Side-chain substitutions in a minibinder against a phage GIY-YIG nuclease domain protein

The chemical problem at this site was to cover exposed nonpolar side chains on a helical surface while accommodating the charged groups and backbone polar atoms among them. The target was a GIY-YIG nuclease domain-containing protein from an unclassified Caudoviricetes virus, and the starting design was a 93-residue minibinder. All structures and outcomes described here were computed, and none was measured.

Target sequence: MKRFVYVIADHRRKYVYVGLTVSPERRLRKHRSDSKHLVAIFGEDLPMTLLTDKITEREAAFLEGWYVDYYLSAGYKILNRNKTGSLGAPKREKLTREHCERLARQFSSKIEFKKNCGSAYSKARESGWLDDICCHMTVLKLPVGFWTKDRCAIASAEYATRTAFQNGNRKAYTAAFRSGWLDEICAHMTFDQLPNGRWTDEAIVAEALKYTSRSEFMRNSSSAYSIASKRGILDVVCAHCPPNKTGRPRKN

Starting design: SISFSEAMYRFFRFMKGVSGLSRREVAKIFFEYFPDLEPLTAEDLLNLIVENFPLFRELYRSLPSDREERKKLVAEVFEKLAERIKAKKEKEQ

Predicted complex (target, then binder):
């Protein structure tokens, strides 16, 4: 049964309640009538924010726990009682080793961990835990010269675009870039054969015209979609698509 | 490859989105400048957009609020498109 993950938060005072619901409107009414401690803290308006679309019960339970851990590591007081968190997160203690480790396992690099969970990172560093809880982030240190032209070419073959290659194997991409191999080993890739001029406005609209919705365009041609958005032409290249459900009106 | 009917549908939806006119309004103006569809392919219709995108971008960016002015601008765009595709077809035989 699919659910939303939501928060009721005051980011200035750092109070948060994390919850799951199949119906946000009904849940908000129930909070107003049944959650007197939340009303006392947030007022009767209860500032609810949906963090996700409707997602599976398993995904929602995982993300509920993840968000509880995130807010706790950021110094928030978690207002949940066990009942509302029964699908996901246990009650949180202070930043213990186990808590910091659980947060760290959600990231593939120390930089991302520090950026997203600064309090947990600092606590782990001060406590001497940082290397231990980030051990999964240590890809084997490769010898100097490991990324030969042939190895970069093999690595690039797993990807259809340069952006996917860069995101999927940054070390191989960087080695090929620095060595001047990138154009050759990425020759099989569509859309990224040329430098900055690959996505002309004309090429973007030609790509967008293959699809009947913005969502379809975004899913299937994310590079063109992203560039169109950055250039401020997304509305015109998607003019053949129906309006989004958000109901953003055109100017009057 | 899409059908001619699908290409026409996408073309008219594109024009509706860019101009803010209805499909009926766009079609009325379109057939004034393209009265005979026989020489056009599905690819030609989509290429009218792709190859002339600067005209549509400018139309969208400077669209007037007055509906009759919108119709005049769309007619001007279609006139240019008709001239360009005719010249292209004659060059290709």
């Amino acid at each position: 049964m699919k659910r939303f993950v939501y928060v009721i938060a005051d980011h200035r005072r750092k109070y948060v309640y994390v919850g799951l619901t199949v119906s946000p409107e009904r849940r908000l009414r129930k909070h107003r009538s049944d959650s007197k401690h939340l009303v006392a803290i947030f007022g009767e308006d209860l500032p609810m924010t949906l963090l996700t679309d409707k997602i599976t019960e398993r995904e929602a339970a995982f993300l509920e726990g993840w968000y509880v851990d995130y807010y706790l590591s950021a110094g928030y007081k978690i207002l949940n009682r066990n009942k509302t968190g029964s699908l996901g997160a246990p009650k949180r203690e202070k930043l213990t080793r186990e808590h910091c480790e659980r947060l760290a396992r959600q990231f593939s690099s120390k930089i991302e961990f520090k950026k997203n969970c600064g309090s947990a990172y600092s606590k782990a560093r001060e406590s001497g835990w940082l290397d231990d809880i980030c051990c999964h982030m240590t890809v084997l240190k490769l010898p100097v010269g490991f990324w030969t032209k042939d190895r970069c070419a093999i690595a690039s073959a797993e990807y259809a675009t340069r952006t996917a290659f860069q995101n999927g194997n940054r070390k191989a991409y960087t080695a090929a870039f620095r060595s001047g191999w990138l154009d050759e080993i990425c020759a099989h890739m569509t859309f990224d054969q040329l430098p900055n001029g690959r996505w002309t406005d004309e090429a973007i609209v030609a790509e967008a015209l293959k699809y009947t919705s913005r969502s379809e365009f975004m899913r299937n041609s994310s590079s063109a979609y992203s560039i169109a958005s950055k250039r401020g032409i997304l509305d015109v290249v998607c003019a053949h698509c129906p309006p989004n459900k958000t109901g953003r009106p055109r100017k009057n | 490859s899409i059908s001619f009917s699908e290409a026409m549908y996408r073309f008219f939806r594109f024009m509706k989105g860019v101009s803010g006119l209805s499909r009926r309004e766009v079609a009325k103006i379109f057939f004034e400048y393209f009265p005979d569809l026989e020489p056009l392919t599905a690819e030609d219709l989509l290429n009218l957009i792709v190859e002339n995108f600067p005209l549509f971008r400018e139309l969208y960016r400077s669209l007037p609020s007055d509906r009759e002015e919108r119709k005049k601008l769309v007619a001007e765009v279609f006139e240019k498109l008709a001239e360009r595709i005719k010249a292209k077809k004659e060059k290709e035989q």

In the starting model, the binder's first helix met the target around Leu209 and His240, and its third helix lay against the target's Val205, Val236 and Val237. Each new design was made from the working design, the best so far, and compared with it.

(1) Binder arginine 10, which hydrogen-bonded to the backbone of the target's Leu209 and Lys210, was changed to glutamate. The predicted effect was negative, and no reliable binding pose emerged. Glutamate cannot donate hydrogen bonds to backbone carbonyls as arginine can, which may explain the loss.

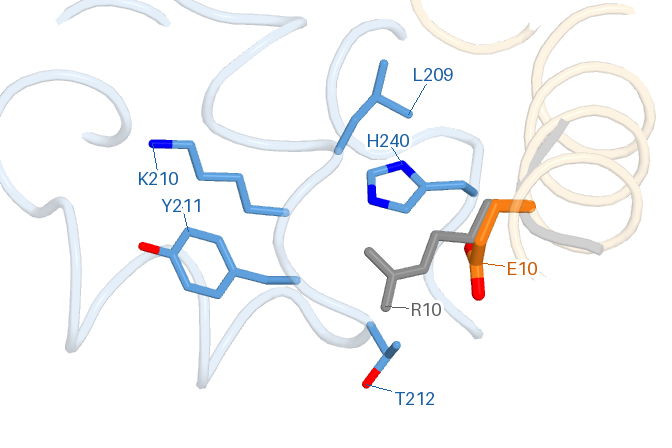
Arginine 10 to glutamate near the target's Leu209 and Lys210, with the old side chain gray, the new one orange and target residues blue. Here and below, any dashes link polar atoms that lie close in one sampled model; the description keeps to bonds found in a majority of the models.

(2) In the binder's second helix, valine 26 was changed to leucine and alanine 27 to valine; neither had touched the target consistently. The design scored far above the start and became the working design. In a shifted pose, Val27 packed against the target's Trp66, Asp69 and Tyr70, while Leu26 made no stable contact and binder Ser5 reached the target's Leu51 and Thr52. Burial of the aromatic patch probably helped, although this pair did not separate the two contributions.

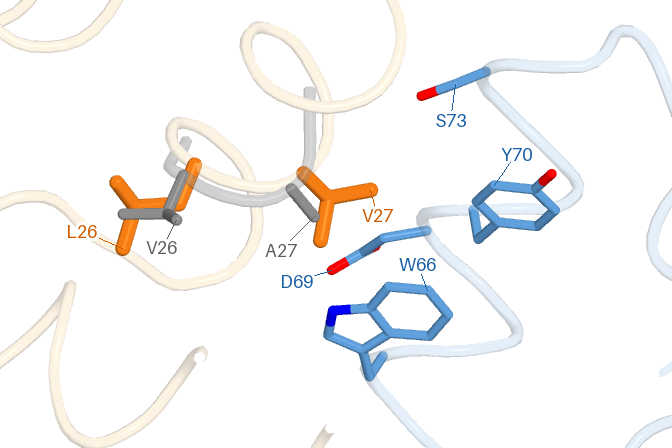
Alanine 27 to valine and valine 26 to leucine, with the target's Trp66, Asp69 and Tyr70.

(3) Proline 35, a binder loop residue whose backbone hydrogen-bonded to the target's Tyr70, was changed to isoleucine. The calculation disfavored it. The pose moved, Ile35 settled against the target's Arg58, and binder Ser5 lost its contacts. Proline's rigid ring may have held the loop in position for Tyr70.

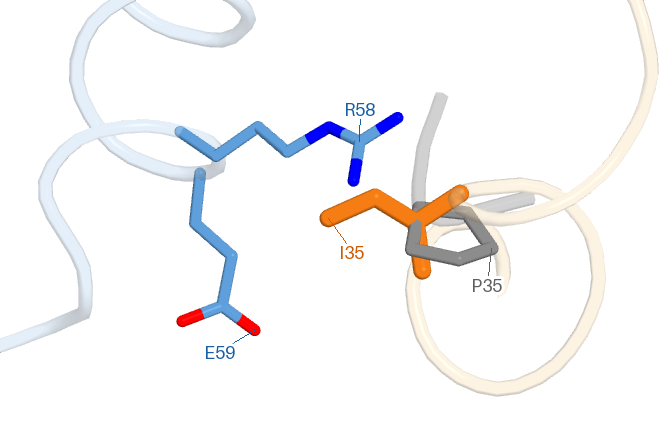
Proline 35 to isoleucine, with the target's Arg58 and Glu59.

(4) In the binder's first helix, phenylalanine 12, which rested on the target's Phe62 and Trp66, was changed to glycine. This design was expected to be a stronger binder and became the working design. Gly12 only grazed those rings, but binder Phe30 now packed on the target's Trp66, Tyr9 on its Thr212 and Arg10 on its Leu209. Removing the bulky ring may have let neighboring side chains seat better.

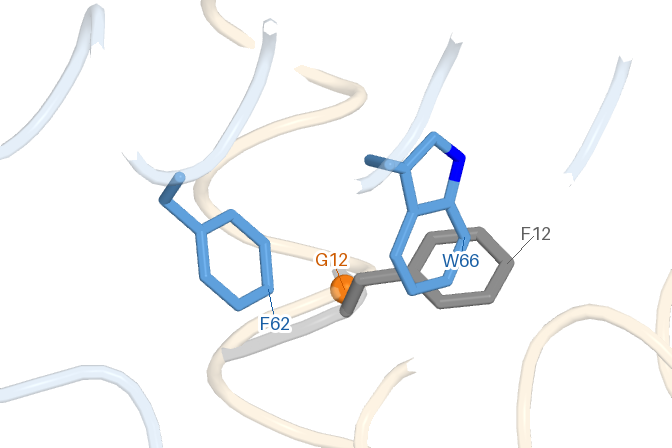
Phenylalanine 12 to glycine beside the target's Phe62 and Trp66.

(5) Binder lysine 28, which brushed the target's Ser73, was changed to glutamine, and phenylalanine 34, whose backbone hydrogen-bonded to the target's Tyr70, to proline. The pair scored far below the working design. Neither new residue held a contact, and binder Ser5 lost its hydrogen bond to the target's Tyr67. An altered loop shape was one possible cause.

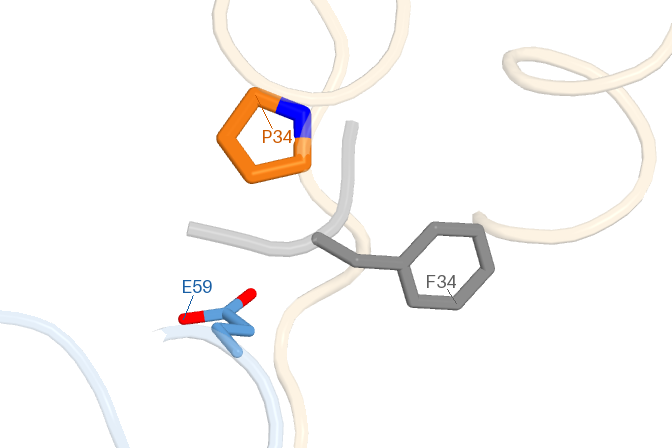
Phenylalanine 34 to proline, with the target's Glu59.

(6) Binder phenylalanine 11, which had no consistent contact, was changed to tyrosine, and arginine 23 to glutamine. Arg23 had packed on the target's Phe62, Gly65 and Trp66 and formed a salt bridge with its Asp69. The predicted effect was strongly negative. Neither replacement engaged the target. Shorter, neutral glutamine could not supply the salt bridge, a likely cost, though Tyr11 may have contributed.

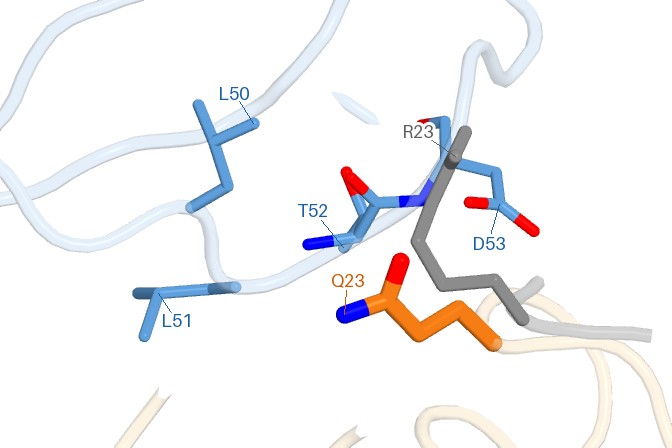
Arginine 23 to glutamine, with the target's Leu50, Leu51, Thr52 and Asp53.

(7) Binder lysine 28 and phenylalanine 34, near the target's Ser73 and Tyr70 respectively, were both changed to leucine. A much weaker binder was expected. The pose shifted, leaving Leu28 without a stable partner and Leu34 just grazing the target's Phe62. The backbone bond to Tyr70 disappeared even without proline, suggesting that the original side chains helped position the loop.

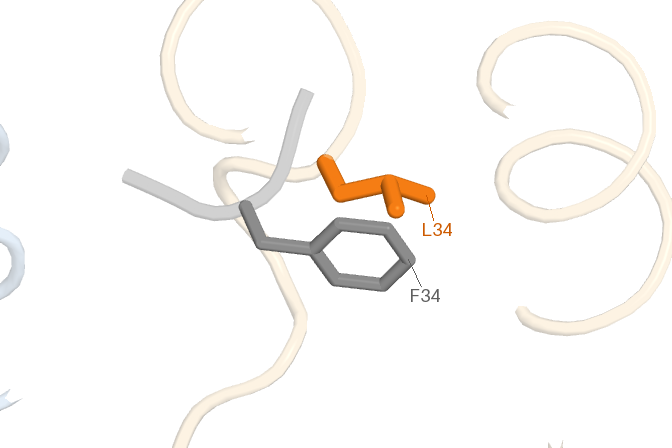
Phenylalanine 34 to leucine, with no target residue near enough to be drawn.

(8) Binder arginine 13, which lay against the target's Phe62 and His240, was changed to leucine, and phenylalanine 34, backbone-bonded to the target's Tyr70, to tryptophan. The calculation strongly disfavored the combination. Leu13 kept both packing partners, whereas Trp34 had no lasting contact. Suspicion again fell on position 34, although it was never changed alone.

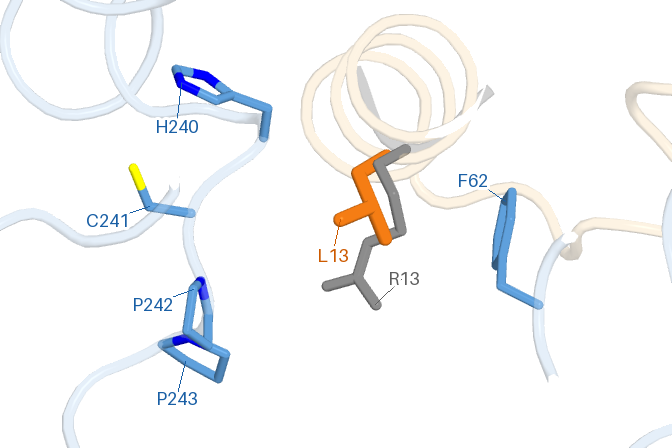
Arginine 13 to leucine beside the target's Phe62 and His240.

(9) Binder serine 5, hydrogen-bonded to the target's Tyr67 and Leu51 backbone, was changed to proline. Tyrosine 9, packed against the target's Glu59, Phe62, Leu63 and Thr212, was changed to phenylalanine. The design scored far below the working design. Pro5 packed on the target's Thr52 without the hydrogen bonds, and Phe9 kept its partners except Thr212. Each substitution removed a hydroxyl, and either loss could have mattered.

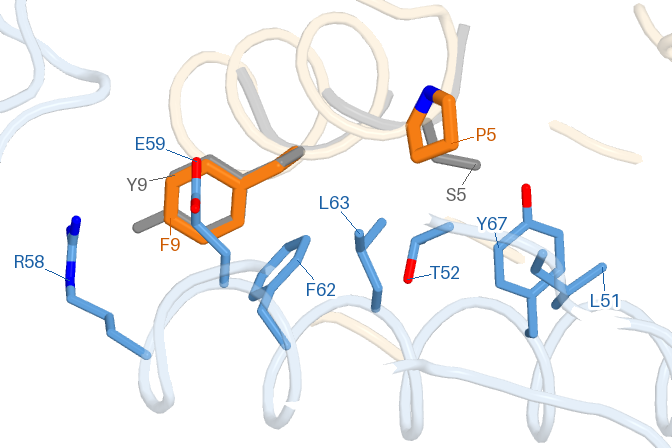
Serine 5 to proline and tyrosine 9 to phenylalanine, with the target's Leu51, Thr52, Phe62 and Tyr67.

(10) Binder serine 5, bonded to the target's Leu51 and Tyr67, was changed to glutamate, and phenylalanine 14, which covered the target's Ala239 and His240, to leucine. The predicted effect was strongly negative, with no dependable pose. A larger, acidic side chain near the target's Asp53 may have fitted poorly, and leucine offered His240 no aromatic face.

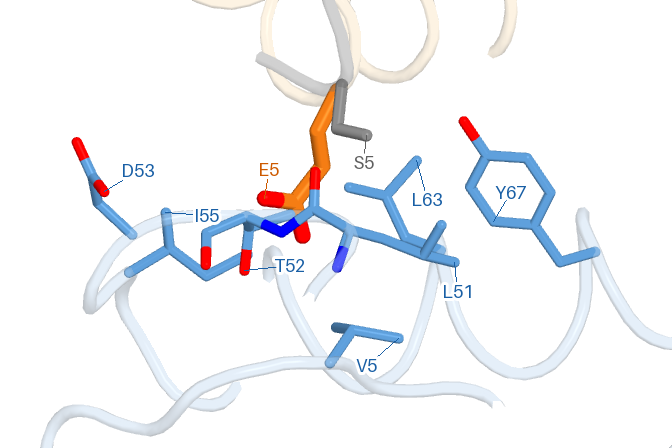
Serine 5 to glutamate near the target's Leu51, Asp53 and Tyr67.

(11) Binder arginine 24, salt-bridged to the target's Asp69, was changed to methionine. Phenylalanine 53, which packed from the third helix onto the target's Asp201, Val205, Val236 and Val237, was changed to histidine. This design was expected to bind far more weakly, and its placement was uncertain. Removing a charge pair and putting a polar ring among valines were both plausible penalties.

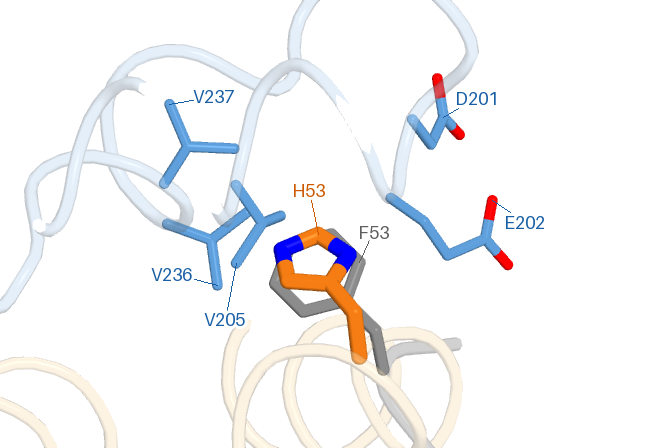
Phenylalanine 53 to histidine beside the target's Asp201, Val205, Val236 and Val237.

(12) Binder valine 27, seated on the target's Trp66, Asp69 and Tyr70, was changed to proline. The substitution was strongly disfavored by the calculation. Of those partners, Pro27 kept only Trp66. Proline probably both covered less of the patch and distorted the second helix, since it lacks a backbone amide hydrogen.

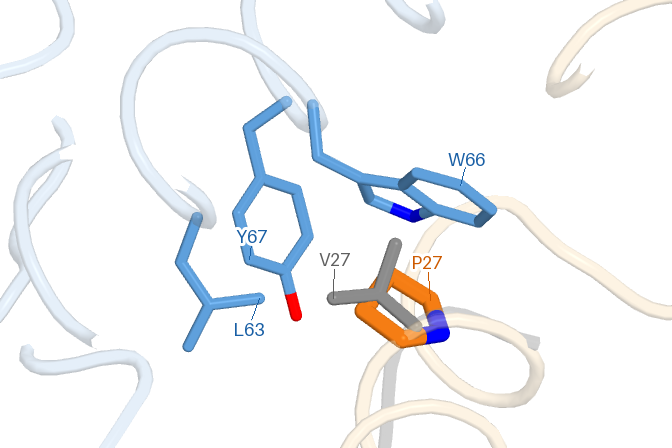
Valine 27 to proline, with the target's Leu63, Trp66 and Tyr67.

(13) Binder arginine 24, paired with the target's Asp69, was changed to lysine, and leucine 26, lightly touching the target's Trp66, to aspartate. The result scored far below the working design. The pose shifted, and neither new residue kept a contact. Retaining positive charge did not preserve the salt bridge, perhaps because arginine's shape mattered or because aspartate was unsuited to the aromatic surface.

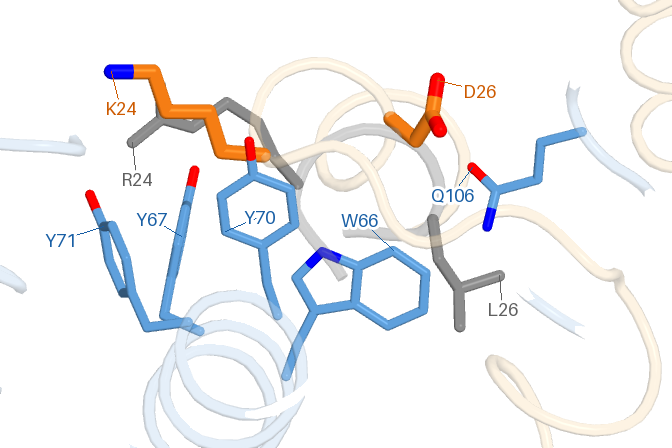
Arginine 24 to lysine and leucine 26 to aspartate, with the target's Trp66, Tyr67 and Tyr70.

(14) Binder arginine 10, which packed on the target's Leu209 and hydrogen-bonded to its backbone, was changed to phenylalanine. Aspartate 36, a loop residue skimming the target's Tyr70, was changed to valine. The predicted effect was strongly negative, and no convincing pose was found. Like glutamate, phenylalanine has no side-chain donor, consistent with a need for one at position 10, though Val36 remained a possible contributor.

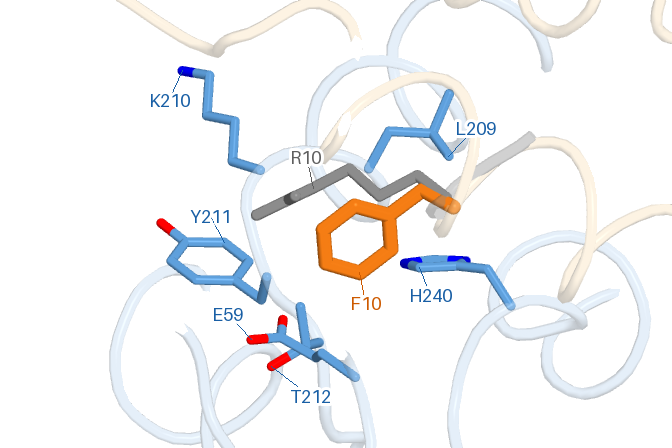
Arginine 10 to phenylalanine near the target's Leu209, Lys210 and His240.

(15) Binder valine 27, in contact with the target's Trp66, Asp69 and Tyr70, was returned to alanine. A weaker binder was predicted. Ala27 reached only Trp66, and the hydrogen bonds of binder Ser5 were lost. Because Leu26 remained, this reversal showed that valine itself contributed, probably by filling more of the patch.

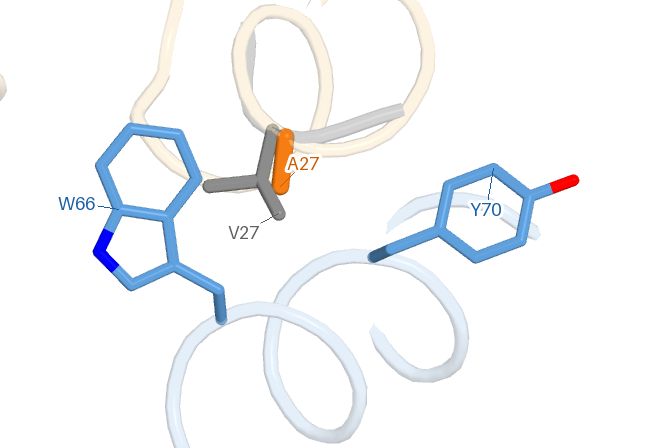
Valine 27 to alanine beside the target's Trp66 and Tyr70.

(16) Binder phenylalanine 30, packed on the target's Trp66 and Tyr70, was changed to tyrosine, and loop leucine 37, also against Tyr70, to glutamate. The calculation strongly disfavored this design. Tyr30 retained only Trp66, and Glu37 had no stable partner. Both substitutions added polarity, which likely weakened the nonpolar cover over Tyr70.

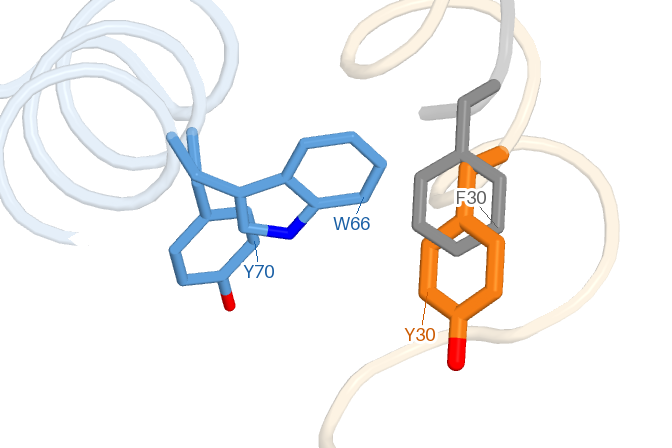
Phenylalanine 30 to tyrosine beside the target's Trp66 and Tyr70.

(17) Binder glycine 17, which grazed the target's Ala239, was changed to alanine, and phenylalanine 31, lying on the target's Tyr70, Ser73 and Ala74, to histidine. The design scored above the working design and replaced it. Ala17 packed on Ala239, and His31 kept the same partners. Binder Ser3 and Ser5 now hydrogen-bonded to the target's Asp53, with Ser5 giving up Leu51 and Tyr67. Alanine may have improved packing and steadied the helix, and histidine may have suited a partly polar edge, but their effects were not separated.

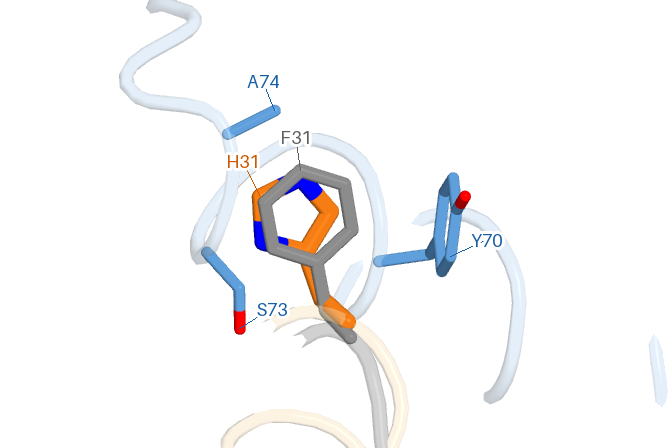
Phenylalanine 31 to histidine beside the target's Tyr70, Ser73 and Ala74.

Design 17 was the best overall, carrying Gly12, Ala17, Leu26, Val27 and His31. It scored far above the start, and its interface was predicted with confidence.

Final design: SISFSEAMYRFGRFMKAVSGLSRRELVKIFHEYFPDLEPLTAEDLLNLIVENFPLFRELYRSLPSDREERKKLVAEVFEKLAERIKAKKEKEQ

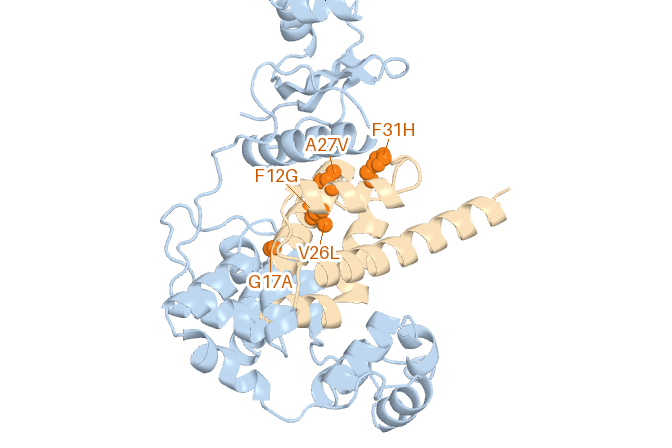
The final complex, with the target pale blue, the binder pale orange and side chains differing from the start as orange spheres.

The predictions favored a binder spanning both target regions. Around the target's Trp66 and Tyr70, they favored valine at binder position 27, nonpolar Phe30 and Leu37, the Phe34–Pro35 loop, and Arg23 and Arg24 paired with the target's Asp69. In the first helix, they favored glycine over phenylalanine at 12, a small hydroxyl at 5, Tyr9 against the target's Phe62 and Leu63, and Arg10 bonded to the target backbone at Leu209 and Lys210. Binder Phe14 and Ala17 covered the target's Ala239, and binder Phe53 lay on its valine cluster.

Support was most direct for positions 10, 12, 27 and 35, which were changed singly; the other preferences rested on paired substitutions. The calculations argued against removing the donor at binder position 10, placing proline or alanine at 27, altering the loop at 34 and 35, giving up the salt bridges to the target's Asp69, or putting acidic side chains against its aromatic patch.